The starting design was a 78-residue minibinder modelled against a bacterial phosphopantetheine adenylyltransferase, with its first strand lying along an exposed strand of the target. All structures and binding effects described here were computed, and would need testing in the lab.

Target sequence: MSDLHAIYPGTFDPVTLGHCDVLARALRLFDRITVAVSRGGRATLFDVNERVDLVREAVAGLGDKGRIEVVSFDGLLVDAMRRLSANVAIRGLRTPGDMEHEQNMAAMNRSLVADYEVLVFFARPELAMLSGTLVRDVARCGGPVERYVPAAAATALRARFAADG

Starting binder: RWVLVEFDADGNVTLFDDADPSRYETINPPQAVADAAARGDDPNEATVRVPIAGYVLTFFIYRDGDEYTVKLTSMRPQ

A model of the two together, with the target as the first chain:
Amino acid sequence: MSDLHAIYPGTFDPVTLGHCDVLARALRLFDRITVAVSRGGRATLFDVNERVDLVREAVAGLGDKGRIEVVSFDGLLVDAMRRLSANVAIRGLRTPGDMEHEQNMAAMNRSLVADYEVLVFFARPELAMLSGTLVRDVARCGGPVERYVPAAAATALRARFAADG
Amino acid sequence: RWVLVEFDADGNVTLFDDADPSRYETINPPQAVADAAARGDDPNEATVRVPIAGYVLTFFIYRDGDEYTVKLTSMRPQ
């Protein structure tokens, strides 16, 4: 039984199948994971509460009851980790360019808290191209998104851009 | 530094050092439990400590019938 509490932070605007894949693999190592939805910058497509709701729906069948909690947070990841008593951050790695970004983020977080710990999981090759930006751009242009995001997120994306239409 | 985690089809867990990809450690859950039992420990459990990427990762491995569960219980700087 693990005493570790893992946190999976991100903007999730919206949640993608790549995020779900990383979470499913992390659940193999951790009994308790909090998905922490960042409020993000000013330019998110969905507000933080919408993003939390979409994540909750996406993960509802992924783990046993009580293993996954979904919350929002504002400010620094290391402060959220302290508040939640989370010990390890989980990150996904999609491309070689992501390696440098993740190394820089880890260095910055360690400069704030010396015992910042992170585990990184490779995205499956078929999901490696997924980013929130790609998914939103495809949806904005009227393209199909069902192969990139969970069903509820696909519905939300279509509704968002149908209203603009 | 960070640790990259990969699972294979047989249930082994491989850990990579981000700074040196030729450095890796693999956990074979059935072998770990067998090794612990050979030392006189509980025949259904093992604790494995893996030094990699400047950390020591501690895994708890539990056998339940034909299945093995691998849980990370500690990750600390060396």

The binder's Val3 and Val5 formed backbone hydrogen bonds with target Val120. At one end of this pairing, binder Trp2 rested against the target helix bearing Met99 and Gln103; at the other, binder Phe7 met the helix bearing Arg25 and Leu29. The binder's sixth strand placed Lys71 and Leu72 beside target Leu29, while its Tyr55 and Met75 reached target Glu117.

Each design below was compared with the baseline, meaning the best design up to that point.

## Val5 to serine

Serine in place of Val5 was predicted to be deleterious. Valine had nestled among target Leu29, Leu119 and Phe121, and with serine the binder could not be placed reliably. A small polar side chain probably suited this greasy patch poorly, and valine stayed.

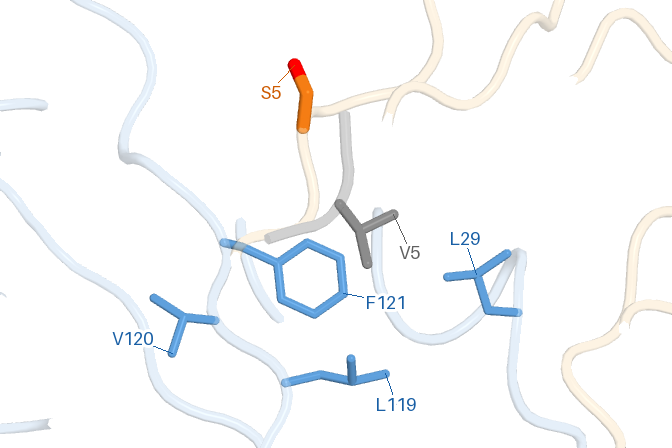
Serine (orange) in place of Val5 (gray), with target Leu29, Leu119, Val120 and Phe121 in blue. These views use one predicted model apiece and draw its polar contacts as dashes; the discussion ignores those that don't recur across predictions.

## Gly11 to tyrosine

Tyrosine in place of Gly11, on the second strand, ranked about the same and was not kept. Like glycine, it only grazed target Arg28, so the added ring apparently found little to rest on.

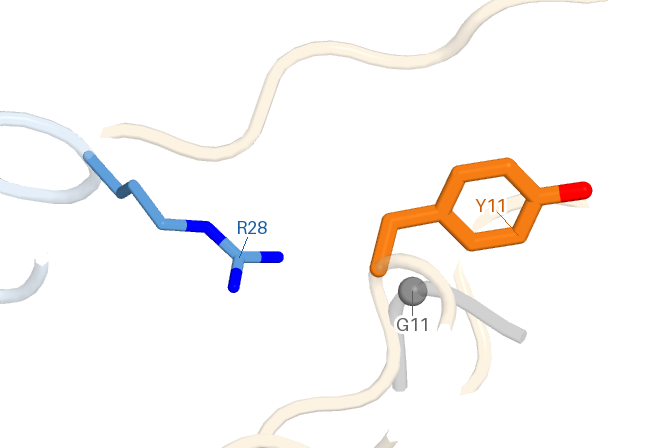
Tyrosine in place of Gly11, beside target Arg28.

## Phe7 to isoleucine, Met75 to tryptophan

Isoleucine in place of Phe7, together with tryptophan in place of Met75, was predicted to be neutral. Isoleucine held on to target Arg25, Arg28 and Leu29 but lost Phe121. Tryptophan spread over target Val88, Glu117, Val118 and Leu119, and binder Phe16 picked up target Phe122. This design alone could not distinguish two harmless substitutions from two that cancelled, and neither was kept.

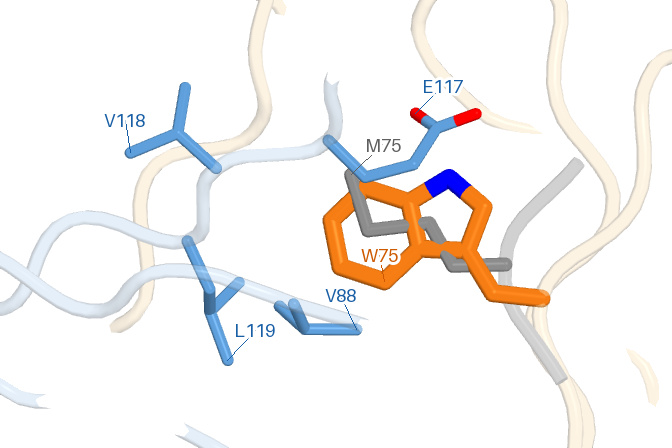
Tryptophan in place of Met75 in the paired design, with target Val88, Glu117, Val118 and Leu119.

## Met75 to tryptophan

On its own, tryptophan in place of Met75 also ranked level with the baseline, which stood. Where methionine had touched target Glu117, the ring again covered the wider patch, and both it and binder Tyr55 hydrogen bonded to Glu117. More contact brought no predicted gain. The comparison also suggested that isoleucine at binder position 7 had cost little.

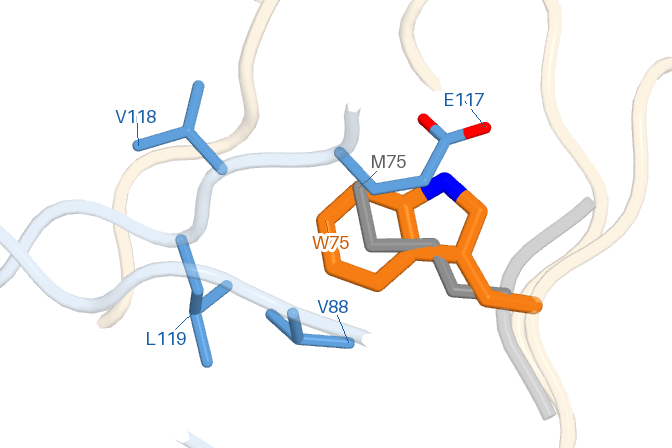
Tryptophan alone in place of Met75, with target Val88, Glu117, Val118 and Leu119.

## Asp18 to leucine

Leucine in place of Asp18 was expected to enhance affinity and entered the baseline. This loop residue traded a hydrogen bond to target Gln103 for packing against Met99, while binder Trp2 gained target Ala106 and binder Phe60 gained target Met1. A hydrocarbon side chain plausibly suited the methionine's surroundings better than a carboxylate, which is costly to draw out of water.

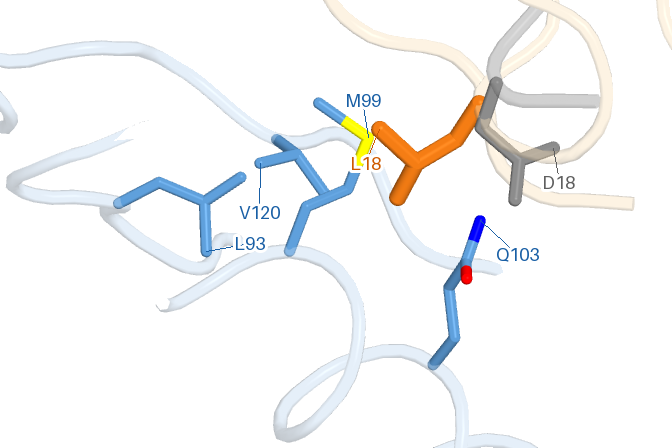
Leucine in place of Asp18, with target Leu93, Met99, Gln103 and Val120.

## Ser74 to phenylalanine

Phenylalanine in place of Ser74, on the sixth strand, underperformed in silico and was dropped. Neither side chain did more than brush target Leu4. Elsewhere, binder Trp2 lost target Val118 and binder Phe60 lost target Met1, hinting that the extra bulk disturbed the fit.

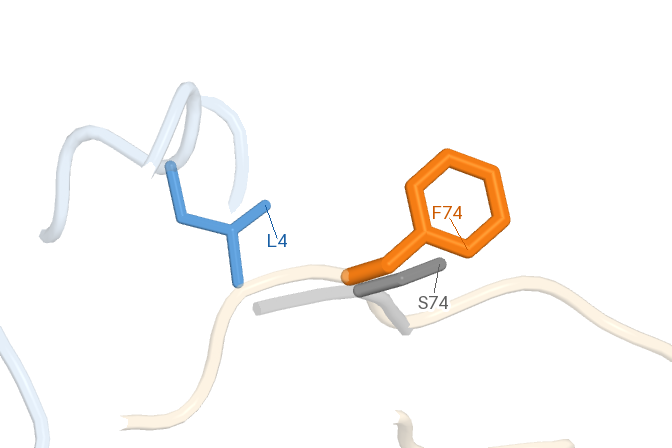
Phenylalanine in place of Ser74, near target Leu4.

## Leu57 to phenylalanine

Phenylalanine in place of Leu57, on the fifth strand, left the ranking essentially unchanged. The ring settled on target Leu119, which leucine had hardly reached, but binder Trp2 lost target Ala106 and Val118, and binder Leu18 lost target Met99. The gain and losses may have offset each other. Leucine remained.

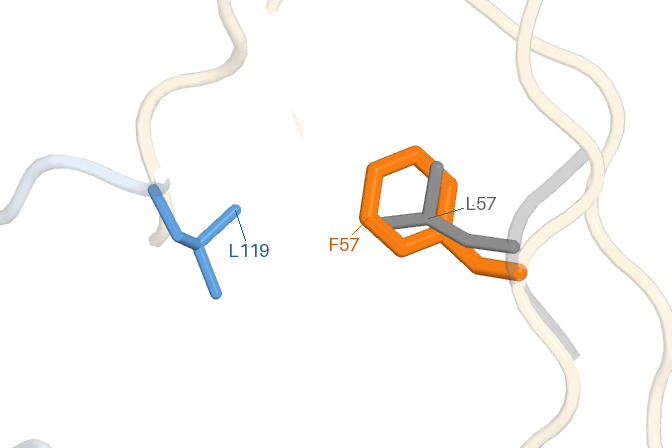
Phenylalanine in place of Leu57, with target Leu119.

## Leu72 to asparagine

Asparagine in place of Leu72 ranked far worse and was discarded. The contacts did not explain this, since both residues lay against target Leu4 and Phe30 and made a backbone hydrogen bond with Leu29. A likely cause was the cost of burying a polar amide among nonpolar side chains.

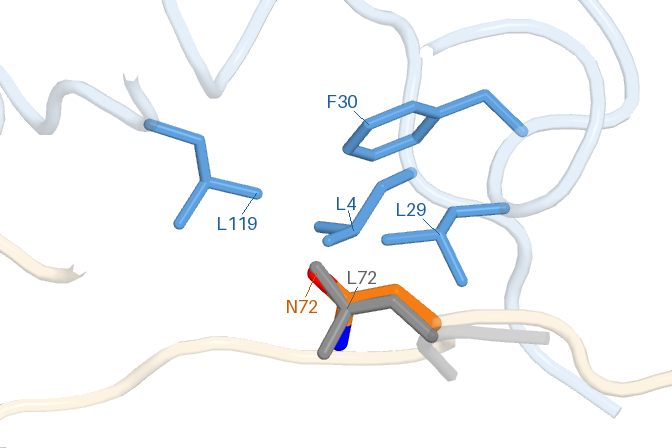
Asparagine in place of Leu72, with target Leu4, Leu29, Phe30 and Leu119.

## Tyr55 to arginine

Arginine in place of Tyr55, on the fifth strand, was computed to be favorable and was carried forward. Tyrosine had hydrogen bonded to target Arg110 and leaned on Glu117. Arginine gave up that bond but added a salt bridge to Glu117, an attraction that seemingly outweighed the nearby like charge of Arg110.

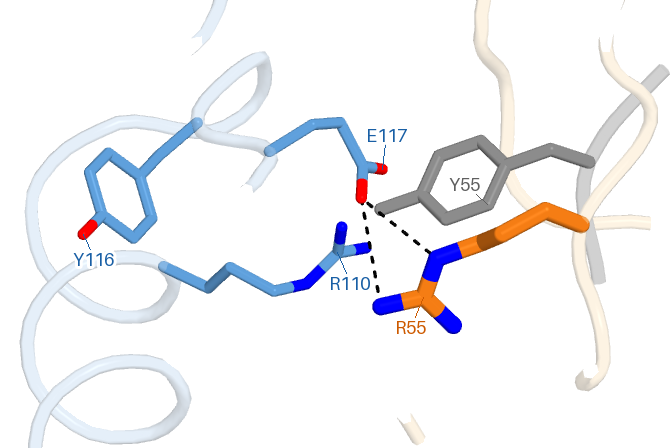
Arginine in place of Tyr55, with target Arg110, Tyr116 and Glu117.

## Leu4 to valine

Valine in place of the binder's Leu4 was predicted to be neutral and was not adopted. This first-strand residue kept target Val120 and Phe122 but lost Phe121. Binder Phe16 and Leu18 both gained contact with target Phe122, perhaps compensating.

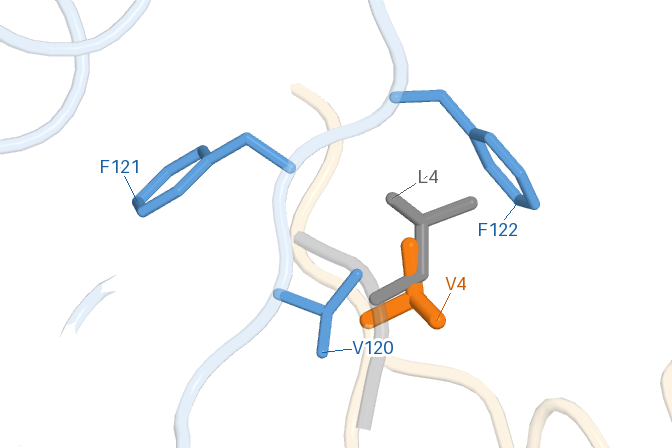
Valine in place of binder Leu4, with target Val120, Phe121 and Phe122.

## Phe7 to aspartate

Aspartate in place of Phe7 was expected to reduce affinity, so phenylalanine stayed. Aspartate formed salt bridges with target Arg25 and Arg28, but surrendered the ring's packing against those arginines, Leu29 and Phe121. Given that isoleucine had seemed tolerable here, the site probably rewarded nonpolar contact, including with the arginines' carbon chains, more than charge pairing.

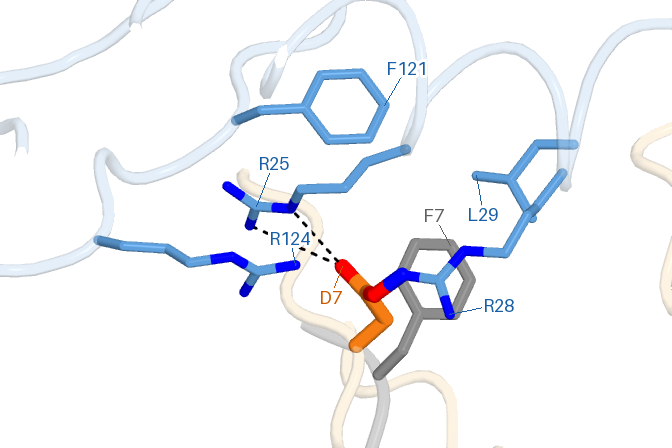
Aspartate in place of Phe7, with target Arg25, Arg28, Leu29, Phe121 and Arg124.

## Val70 to leucine, Lys71 to alanine

Leucine in place of Val70, combined with alanine in place of Lys71, was computed to be strongly unfavorable and was set aside. Leucine, like valine, only skimmed target Arg28 and Leu29. Alanine lost the lysine's salt bridge to target Asp31, its hydrogen bond to the Leu27 backbone and its packing on Leu29 and Asp31. Those losses were the likelier cause, though neither substitution was tested alone.

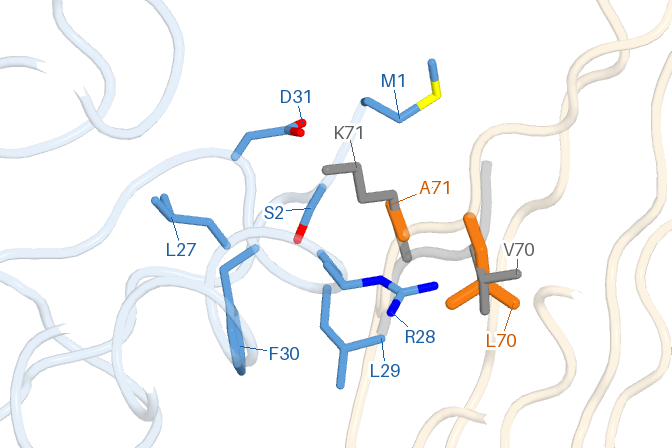
Leucine in place of Val70 and alanine in place of Lys71, with target Met1, Ser2 and Leu27 through Asp31.

## Tyr62 to arginine

Arginine in place of Tyr62, on the fifth strand, outperformed the baseline in silico and was kept. Neither residue made lasting contact with the target, and binder Trp2 lost a contact with target Arg91. The interface offered no clear explanation for the gain.

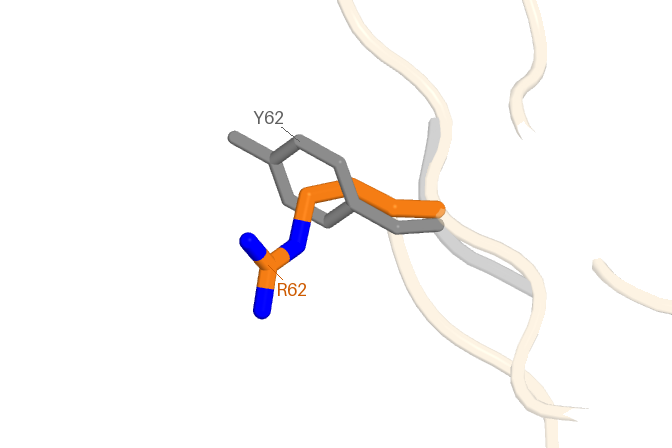
Arginine in place of Tyr62, with no target residue close enough to show.

## Pro21 to leucine

Leucine in place of Pro21 made no real difference to the ranking, and proline stayed. Leucine reached target Met99 from a loop position that had lacked a steady partner. Binder Trp2 gained target Met105 and ceded target Gln103 to binder Leu18, which looked more like a reshuffle than a better fit.

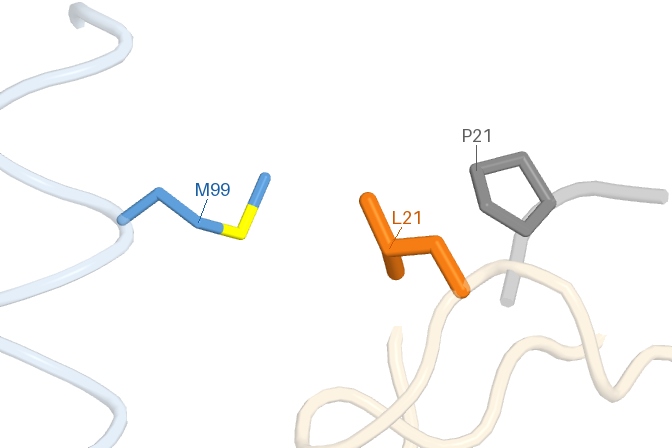
Leucine in place of Pro21, with target Met99.

## Leu4 to alanine, Leu72 to isoleucine

Alanine in place of the binder's Leu4, with isoleucine in place of Leu72, was predicted to be beneficial, and both joined the baseline. Alanine kept target Val120 and Phe122 but lost Phe121, as valine had. Isoleucine retained target Leu4 and Phe30 and added packing on Leu29, although a backbone hydrogen bond to target Ser2 dropped out. Binder Val70 also closed onto target Leu29. A snugger fit there may have helped, but the credit belonged to the pair.

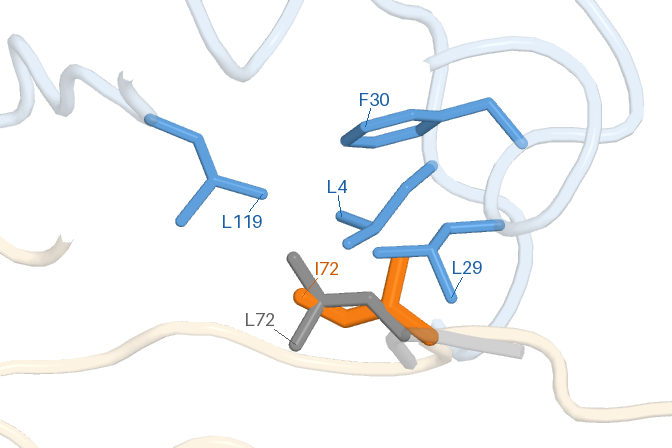
Isoleucine in place of Leu72, with target Leu4, Leu29, Phe30 and Leu119.

## Trp2 to valine

Valine in place of Trp2 ranked better and was retained. It kept target Gln103 and Val120, let go of Glu102 and Ala106, and gained Val118. The backbone of binder Arg1 regained a hydrogen bond to target Arg110 seen in the starting design, while binder Arg55 and Phe59 lost packing on target Glu117 and Leu29, respectively. A compact, branched residue may have let this end of the chain sit more comfortably along the target strand.

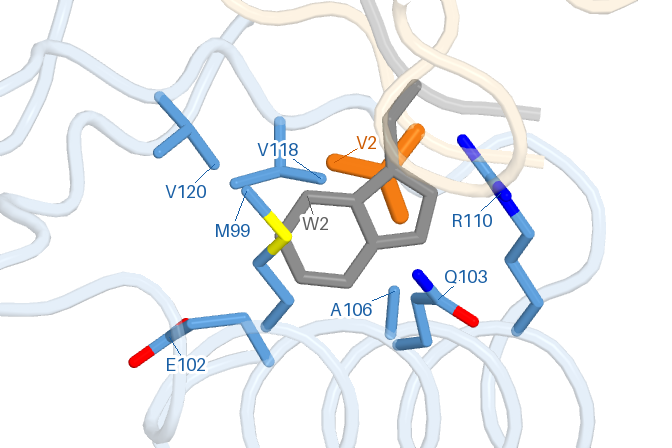
Valine in place of Trp2, with target Met99, Glu102, Gln103, Ala106, Arg110, Val118 and Val120.

## What the predictions favor

That last design was the best overall and ranked far above the start, with a confidently predicted interface. Its substituted residues were Val2, Ala4, Leu18, Arg55, Arg62 and Ile72.

Final binder: RVVAVEFDADGNVTLFDLADPSRYETINPPQAVADAAARGDDPNEATVRVPIAGRVLTFFIRRDGDEYTVKITSMRPQ

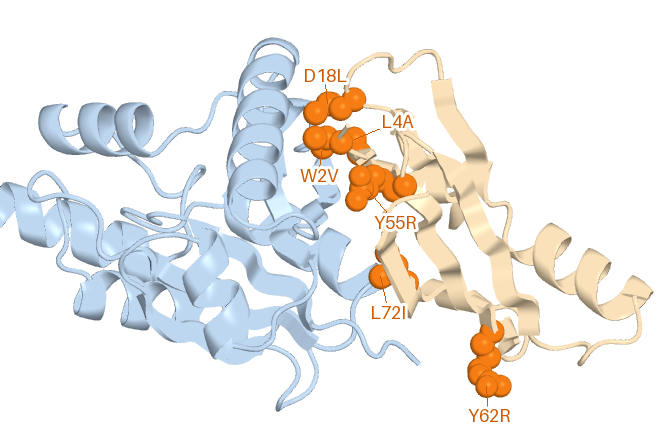
The final complex, with the target in pale blue, the binder in pale orange and side chains that differ from the start as orange spheres.

The predictions favor a binder strand that pairs with the backbone of target Val120 through Val3 and Val5, with nonpolar side chains along it. Compact ones serve at binder positions 2 to 5, and a larger one at position 7 covers target Leu29 and the neighbouring arginines. They also favor leucine at binder position 18 against target Met99, and isoleucine or leucine at 72 against target Leu4 and Phe30. Around this core, positive charges appear useful where they meet an acid: binder Arg55 with target Glu117, and probably binder Lys71 with target Asp31. Arginine is also preferred at binder position 62, for reasons the contacts leave open.

The predictions argue against polar replacements at binder positions 5, 7 and 72, even where a salt bridge is on offer, against a bulky ring at 74, and probably against trimming Lys71. Larger side chains at binder positions 11, 21, 57 and 75 brought no computed benefit, so matching the chemistry of each patch looks more useful here than simply covering more of the target.